# Tuning a minibinder against a Rhizobium Arc-like protein

The starting design is an 87-residue minibinder that lays four strands and two helices against a largely helical stretch of its target, an Arc-like DNA binding domain-containing protein from Rhizobium.

Target sequence: MTDQSPSRSLDKIIIRLPDGLKERIRRVAEKNDRSVNAELLVLLEKTYPSETIIDEYVRDIADLVKSYPDDQQKELWRSIVDRIKSFSQETS

Starting design: SPKRFVLVRSDESPTEVRLTLRDPDGEESDLVFEIDGGRLREIRARSPALAEWLRRLFSRPIPPPPTRADRILARIFRRYAERVLRR

Predicted starting complex, target first:
């Protein structure tokens, strides 16, 4: 039966691994109580995150700033930038 | 106390403010404000952790006395809640 297509269920890729790597991945996956496939997906999602969810939250903030009058918009987005800089530079 | 994200670069131009932040693992990610004629066009965050940090930043209690920016941001968050209720 060849009626299954990759686009109907889940996409897949096939990669070739150098010697020893598969077993190292398996060992880490066992420590984390998950399959090798799940272990790899955690790494891939961290490395290549979905932009859709991130864009929706960030877009909502940007849309709210844009709902303000034009003569206030520069002050508003500048204030957001300045708050981020102040917050991210608090080190002891 | 230590911060979760640290600013490592800030690059500004007439069309863009790019903030590069480093997490505790040493990984860098960008937060980008796109500007058009003084107006904000878009904000981009390229990692879920950075976007979540930004949401937490806007949710934190404002230390007294509040700055002008703090008061503006509080109004923005109030209107965000109103928009969520309309969805």
């Amino acid at each position: 039966m060849t009626d299954q297509s990759p686009s109907r269920s889940l996409d897949k890729i096939i990669i070739r691994l150098p010697d020893g790597l598969k077993e190292r991945i398996r060992r880490v996956a066992e420590k984390n109580d998950r399959s090798v496939n799940a272990e790899l997906l955690v790494l891939l999602e961290k490395t290549y995150p979905s932009e859709t969810i991130i864009d929706e939250y960030v877009r909502d903030i940007a849309d709210l700033v844009k709902s303000y009058p034009d003569d206030q918009q520069k002050e508003l987005w500048r204030s957001i930038v300045d708050r981020i800089k102040s917050f991210s530079q608090e080190t002891s | 106390s230590p911060k979760r994200f640290v600013l490592v670069r800030s690059d500004e131009s007439p069309t863009e403010v790019r903030l590069t932040l480093r997490d505790p693992d040493g990984e860098e990610s960008d937060l980008v404000f796109e500007i058009d004629g003084g107006r904000l066009r878009e904000i981009r965050a390229r990692s879920p952790a950075l976007a979540e940090w930004l949401r937490r930043l806007f949710s934190r209690p404002i230390p007294p006395p509040p700055t002008r920016a703090d008061r503006i941001l509080a109004r923005i968050f109030r209107r965000y809640a109103e928009r969520v209720l309309r969805r």

All structures and binding effects described here are computed predictions rather than laboratory measurements.

From the binder's strands, Val17, Leu19 and Phe33 cover the target's Ile80, Val81 and Ile84, while Ile35, Leu40 and Ile43 meet a patch that includes the target's Val58, Val65 and Trp77. The binder's first helix touches target Ile54, Ile84 and Phe87, and its second lies along target Leu64, Tyr68 and Leu76. Salt bridges link binder Glu12 to target Arg78 and Lys85, and binder Arg68 to target Glu75.

Each trial modifies the current lead, the best design so far, and is compared with it.

## Trial 1: S47D

Under S47D, the predicted interface becomes much weaker. Binder Ser47 sits in a loop and only grazes target Ile54. With aspartate there, the binder cannot be placed reliably on the target. A charge beside a hydrophobic patch may be costly, though so light a contact hardly explains so large an effect. The starting design stays.

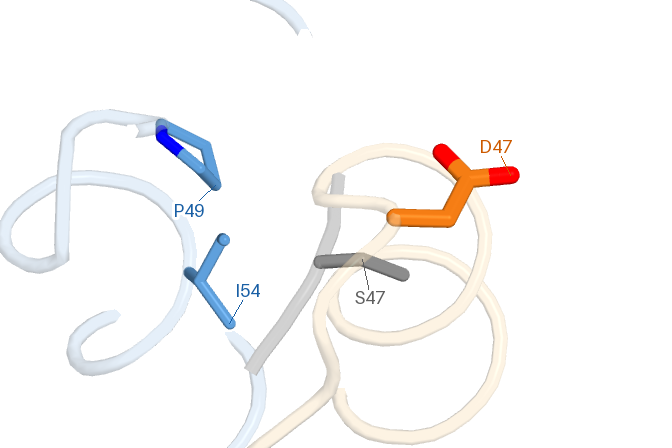
S47D laid onto the earlier pose, with the old side chain in gray, the new one in orange, and target Pro49 and Ile54 in blue. Dashes in these pictures mark polar contacts in a single prediction; only those that persist from model to model count as bonds in the text.

## Trial 2: R39K + L73I + R87K

The prediction for R39K + L73I + R87K places it below the current lead. On the binder's fourth strand, Lys39 keeps arginine's contacts with target Asp70 and Gln73 and forms a salt bridge to the aspartate. In the second helix, Ile73 still meets target Ile80 and adds target Leu76. Binder residue 87, at the chain's end, makes no lasting contact either way. These contacts do not explain the decline, and the changes are dropped.

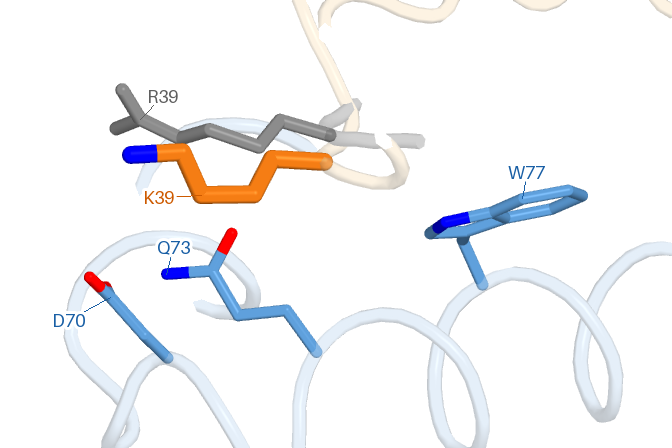
R39K beside target Asp70, Gln73 and Trp77.

## Trial 3: A51I

Once A51I is made, the variant is predicted to outperform the current lead. Ala51, in the binder's first helix, touches only target Ile54. Isoleucine keeps that contact and reaches target Tyr57, so the larger side chain probably covers hydrophobic surface that a methyl group leaves open. Elsewhere, binder Arg68 picks up target Gln72. A51I is carried forward.

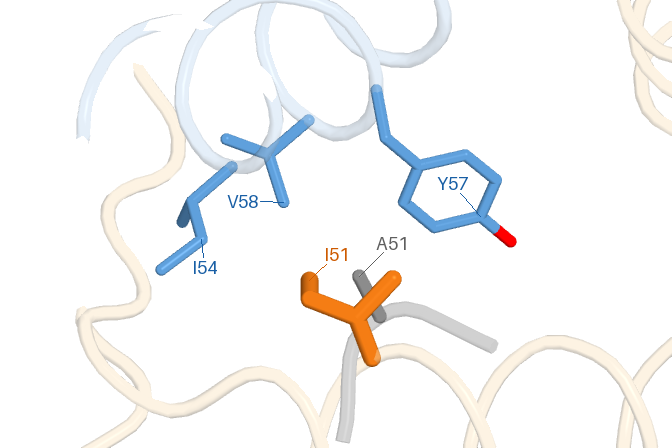
A51I with target Ile54, Tyr57 and Val58.

## Trial 4: L7D

With L7D, the binder is expected to hold the target less firmly. Leu7, on the first strand, rests against target Lys85. Aspartate might seem a natural partner for lysine, but it finds no stable contact. The pose shifts, binder Val8 takes over at Lys85, and contacts with target Phe87, Gln72 and Glu75 are lost. Lysine's long hydrocarbon stem may be what suits leucine here. Leu7 stays.

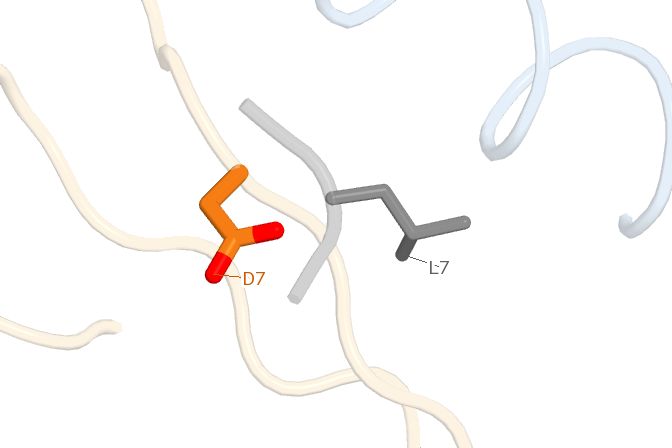
L7D, with the old binder laid onto the new pose and no target residue near enough to draw.

## Trial 5: E12M + L40E + R60K

Should E12M + L40E + R60K be adopted, the predicted hold on the target is far weaker. On the first strand, Met12 trades the salt bridges to target Arg78 and Lys85 for contact with target Trp77. On the fourth, Glu40 gives up leucine's place against target Ala62, Val65 and Trp77 and only brushes target Arg59. The binder's loop residue Lys60 keeps target Phe87 and adds a salt bridge to target Glu90.

The pose also moves. Putting a charge into a hydrophobic patch and removing charge pairs are both plausible causes, but this trial cannot separate them. None of the changes is kept.

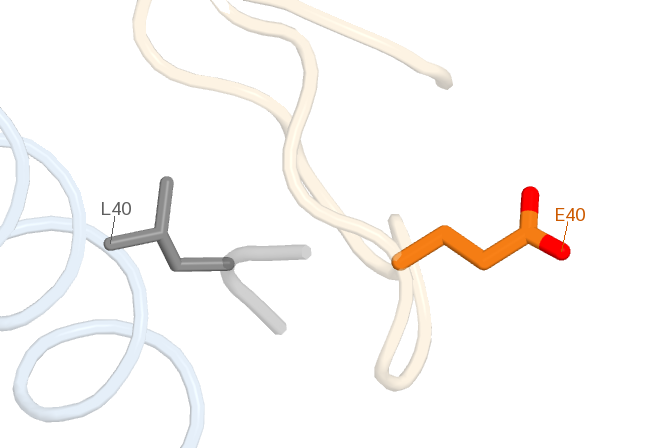
L40E, with the old binder laid onto the new pose and no target residue within drawing range.

## Trial 6: E12D + L57I + D70Q

After E12D + L57I + D70Q, the binder shows a loss in computed affinity. Its Asp12 keeps the negative charge but scarcely reaches target Lys85, and both salt bridges go. In the first helix, Ile57 still touches target Ile84 and Phe87, with a backbone hydrogen bond to target Arg83 in place of packing. In the second helix, Gln70 loses the salt bridge that binder Asp70 makes to that arginine. The pose shifts, and the missing charge pairs may contribute to the loss. The current lead stands.

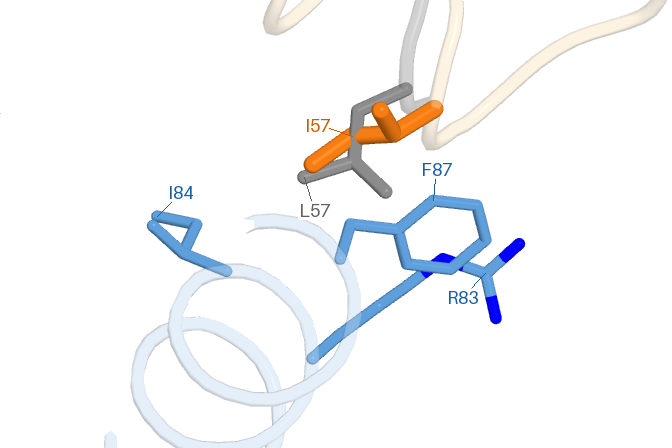
L57I next to target Arg83, Ile84 and Phe87.

## Trial 7: L54I

Under L54I, the modelled interface is about as strong as before. This first-helix position contacts target Ile84 with either side chain, as seems reasonable for two hydrophobic residues of equal size. Contacts appear elsewhere with target Val58 and Tyr57, while binder Phe33 lets go of target Ile84. With no clear gain, the binder keeps Leu54.

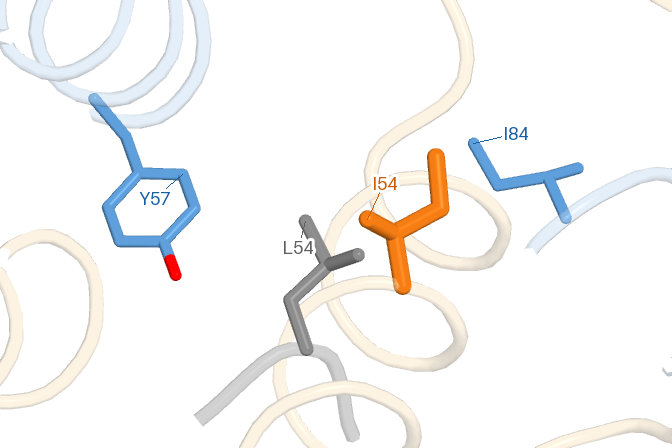
L54I with target Tyr57 and Ile84.

## Trial 8: F33Q + R39Y + L40E

The computed result for F33Q + R39Y + L40E falls far below the current lead. Before the changes, Phe33 on the third strand covers target Ile80, Val81 and Ile84, binder Arg39 pairs with target Asp70, and binder Leu40 sits against target Ala62, Val65 and Trp77. Afterward, no dependable pose emerges. Making two hydrophobic contacts polar probably hurts, but although L40E also appears in trial 5, neither trial isolates it. The set is discarded.

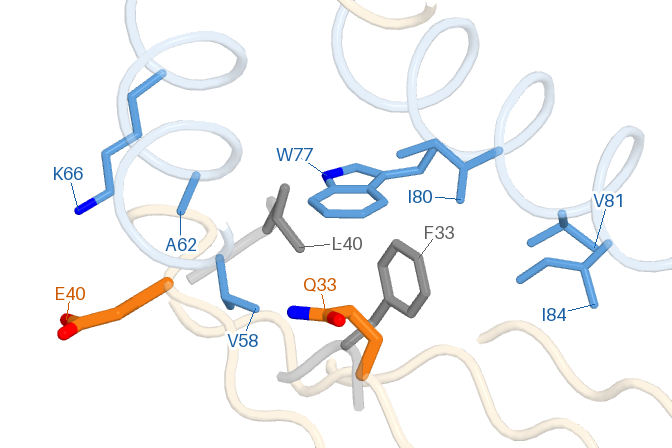
F33Q and L40E among target Val58, Ala62, Lys66, Trp77, Ile80, Val81 and Ile84.

## Trial 9: A45I + F58Y + I72L

If A45I + F58Y + I72L goes ahead, the current lead remains the better predicted binder. In a loop, Ile45 turns a glancing touch on target Val58 into packing. In the first helix, Tyr58 keeps target Arg83 but loses target Ile80, perhaps because its hydroxyl suits that nonpolar surface poorly. In the second helix, Leu72 keeps target Tyr68 and exchanges target Leu76 for Leu64. The whole pose shifts, so no single change can be blamed, and none is retained.

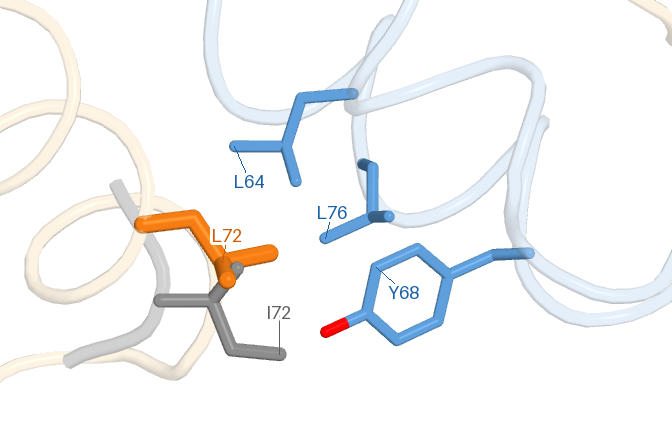
I72L near target Leu64, Tyr68 and Leu76, with the old binder laid onto the new pose.

## Trial 10: L7D + V17K + P48H

With L7D + V17K + P48H, the binder's modelled grip is much looser. In the current lead, Leu7 touches target Lys85, Val17 on the second strand touches target Trp77 and Val81, and Pro48 in the first helix touches target Pro49 and Ile54. The variant has no trustworthy placement. Since L7D alone costs less, the other changes probably add to the damage, plausibly through lysine's charge facing a nonpolar surface. The current lead is unchanged.

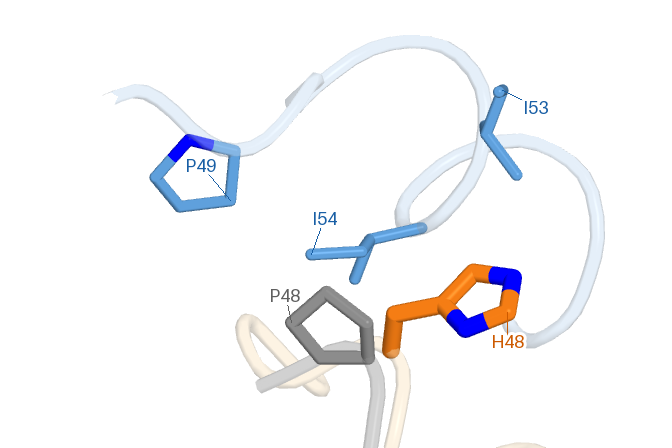
P48H laid onto the earlier pose, near target Pro49, Ile53 and Ile54.

## Trial 11: F58Q

Should F58Q be adopted, the target is predicted to be held more weakly. The ring of binder Phe58 lies against target Ile80 and Arg83, whereas glutamine settles on nothing. Other contacts rearrange, with binder Leu57 losing target Ile84 and binder Leu31 gaining it. A nonpolar ring seems to suit this site, which also fits the tyrosine result in trial 9. Phe58 stays.

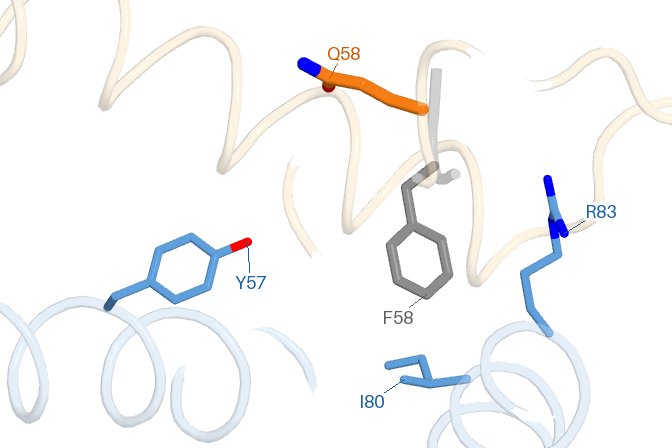
F58Q with target Tyr57, Ile80 and Arg83.

## Trial 12: L7E + R44E + I62L

After L7E + R44E + I62L, predicted affinity drops sharply. Binder Leu7 normally leans on target Lys85, Arg44 on the fourth strand has no regular target partner, and the loop residue Ile62 just skims target Arg83. The variant's pose is too uncertain to read. An acid at position 7 again accompanies a loss, but the old contacts do not explain its size. The changes are set aside.

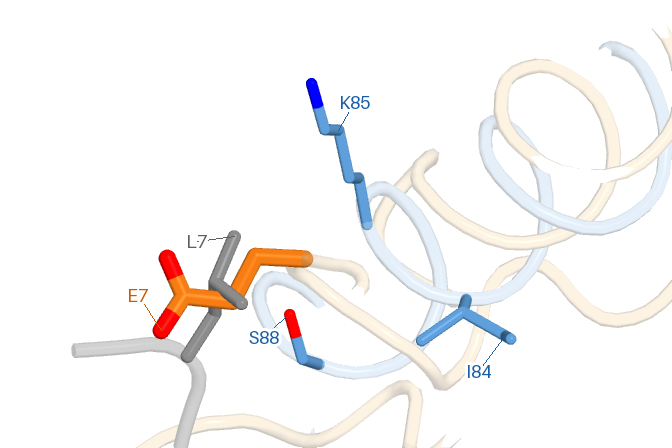
L7E laid onto the earlier pose, beside target Ile84, Lys85 and Ser88.

## Trial 13: E12K

Under E12K, the computed interface weakens. Binder Glu12 pairs with target Arg78 and Lys85, and lysine replaces those attractions with a positive charge close to the arginine. The hydrogen bond from binder Ser10 to target Lys85 also disappears. This single change suggests that the site prefers a negative partner, consistent with trial 5, while trial 6 hints that reach matters too. Glu12 is retained.

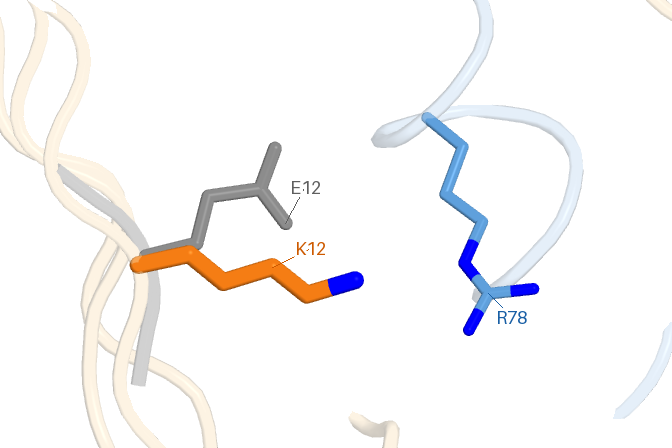
E12K near target Arg78, with the old binder laid onto the new pose.

## Trial 14: F33W

The prediction for F33W puts it behind the current lead. Tryptophan keeps phenylalanine's contacts with target Ile80 and Val81 and reaches target Trp77, but loses target Ile84. Binder Val17 also comes off target Val81, and binder Phe58 off target Ile80. The bigger ring may crowd a region that is already well filled. Phe33 remains.

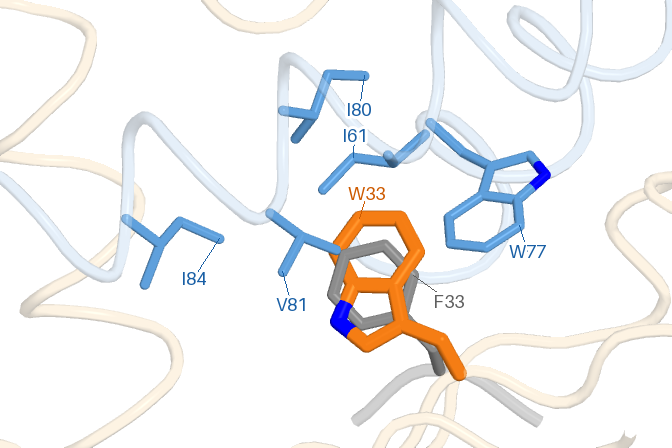
F33W among target Ile61, Trp77, Ile80, Val81 and Ile84.

## Trial 15: Y80L

Once Y80L is made, the variant is expected to bind better than the current lead. Tyr80, in the binder's second helix, contacts target Tyr57, Asp60 and Ile61. Leucine preserves these and adds target Leu64, while binder Ile43 gains target Ile61. A smaller, branched side chain apparently nests better against this face of the target helix. Y80L joins A51I in the current lead.

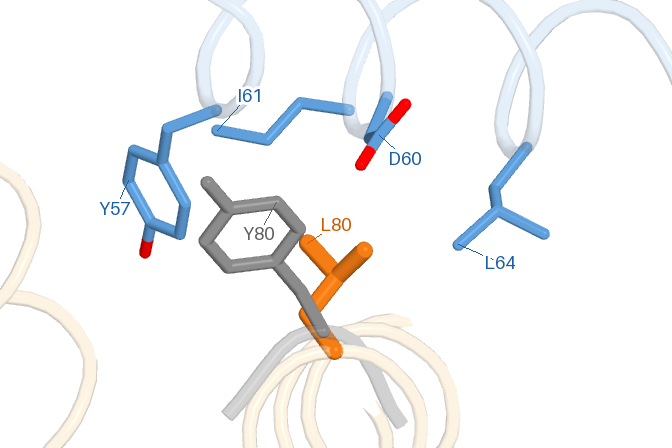
Y80L with target Tyr57, Asp60, Ile61 and Leu64, the old binder laid onto the new pose.

## Trial 16: R60M

With R60M, the binder is predicted to hold the target about as firmly. Both arginine and methionine lie against target Phe87 from this loop position, suggesting that a long side chain is enough and the charge adds little. The binder keeps Arg60.

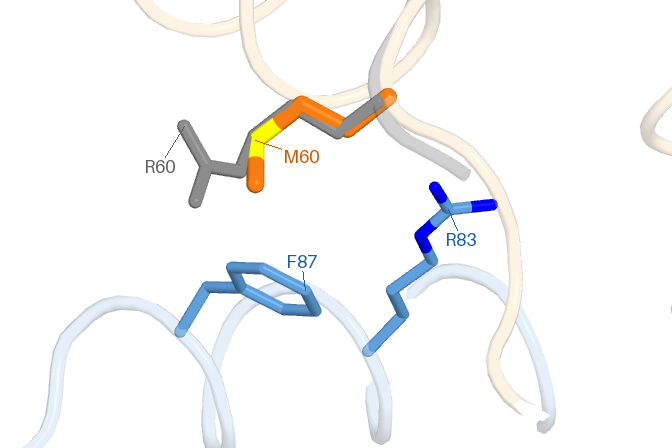
R60M near target Arg83 and Phe87, with the old binder laid onto the new pose.

## Trial 17: R55N + R68A + R83H

Should R55N + R68A + R83H be adopted, the modelled hold on the target tightens. In the first helix, Asn55 keeps arginine's contact with target Tyr57 and adds a hydrogen bond to it. In the second helix, Ala68 and His83 give up salt bridges to target Glu75 and Asp60, respectively, and make no lasting contacts.

Elsewhere, binder Ala45, Ile51 and Leu54 gain packing against target Ile54, Ile53 and Tyr57, in that order, while binder Arg39 loses packing against target Asp70 and Gln73. A closer fit around Tyr57 may outweigh the lost bridges, though the credit belongs to the set. All three changes are carried forward.

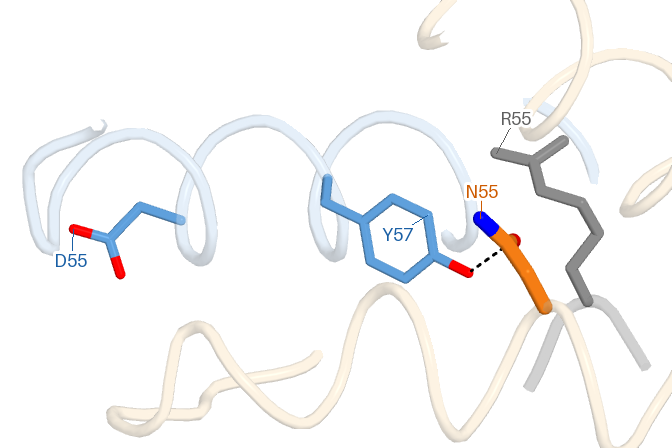
R55N beside target Asp55 and Tyr57.

## The final design

The best design carries A51I + R55N + R68A + Y80L + R83H. It is predicted to bind far better than the starting design, and its interface is modelled with confidence.

Final sequence: SPKRFVLVRSDESPTEVRLTLRDPDGEESDLVFEIDGGRLREIRARSPALIEWLNRLFSRPIPPPPTAADRILARIFRRLAEHVLRR

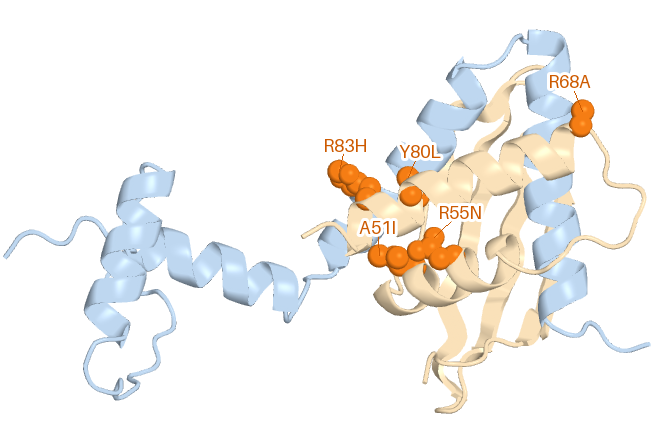
The whole final complex, with the target in pale blue, the binder in pale orange, and side chains that differ from the start as orange spheres.

## What this target wants

The predictions favor a broad hydrophobic face with carefully sized side chains. Binder Val17, Leu19, Phe33, Trp53, Leu57 and Phe58 together cover the target from Ile80 to Phe87, while binder Leu40 and Ile43 cover target Val58, Ala62, Val65 and Trp77. Phenylalanine is preferred over tryptophan at binder position 33 and over glutamine at 58.

Around target Tyr57, they favor branched aliphatic residues, with binder Ile51 and Leu80 each supported by a single change. Binder Asn55 offers a hydrogen bond there, though it is tested only in combination. Binder position 54 tolerates isoleucine, and position 60 tolerates methionine.

Among the charges, they favor glutamate at binder position 12, facing target Arg78 and Lys85. The bridge from binder Asp70 to target Arg83 may also be worth keeping, whereas those to target Glu75 and Asp60 appear dispensable in the final combination.

The predictions argue against aspartate at binder positions 7 and 47 and lysine at 12. Less directly, since the evidence comes from combined changes, they also argue against charges at binder positions 17 and 40, where the target presents a nonpolar surface.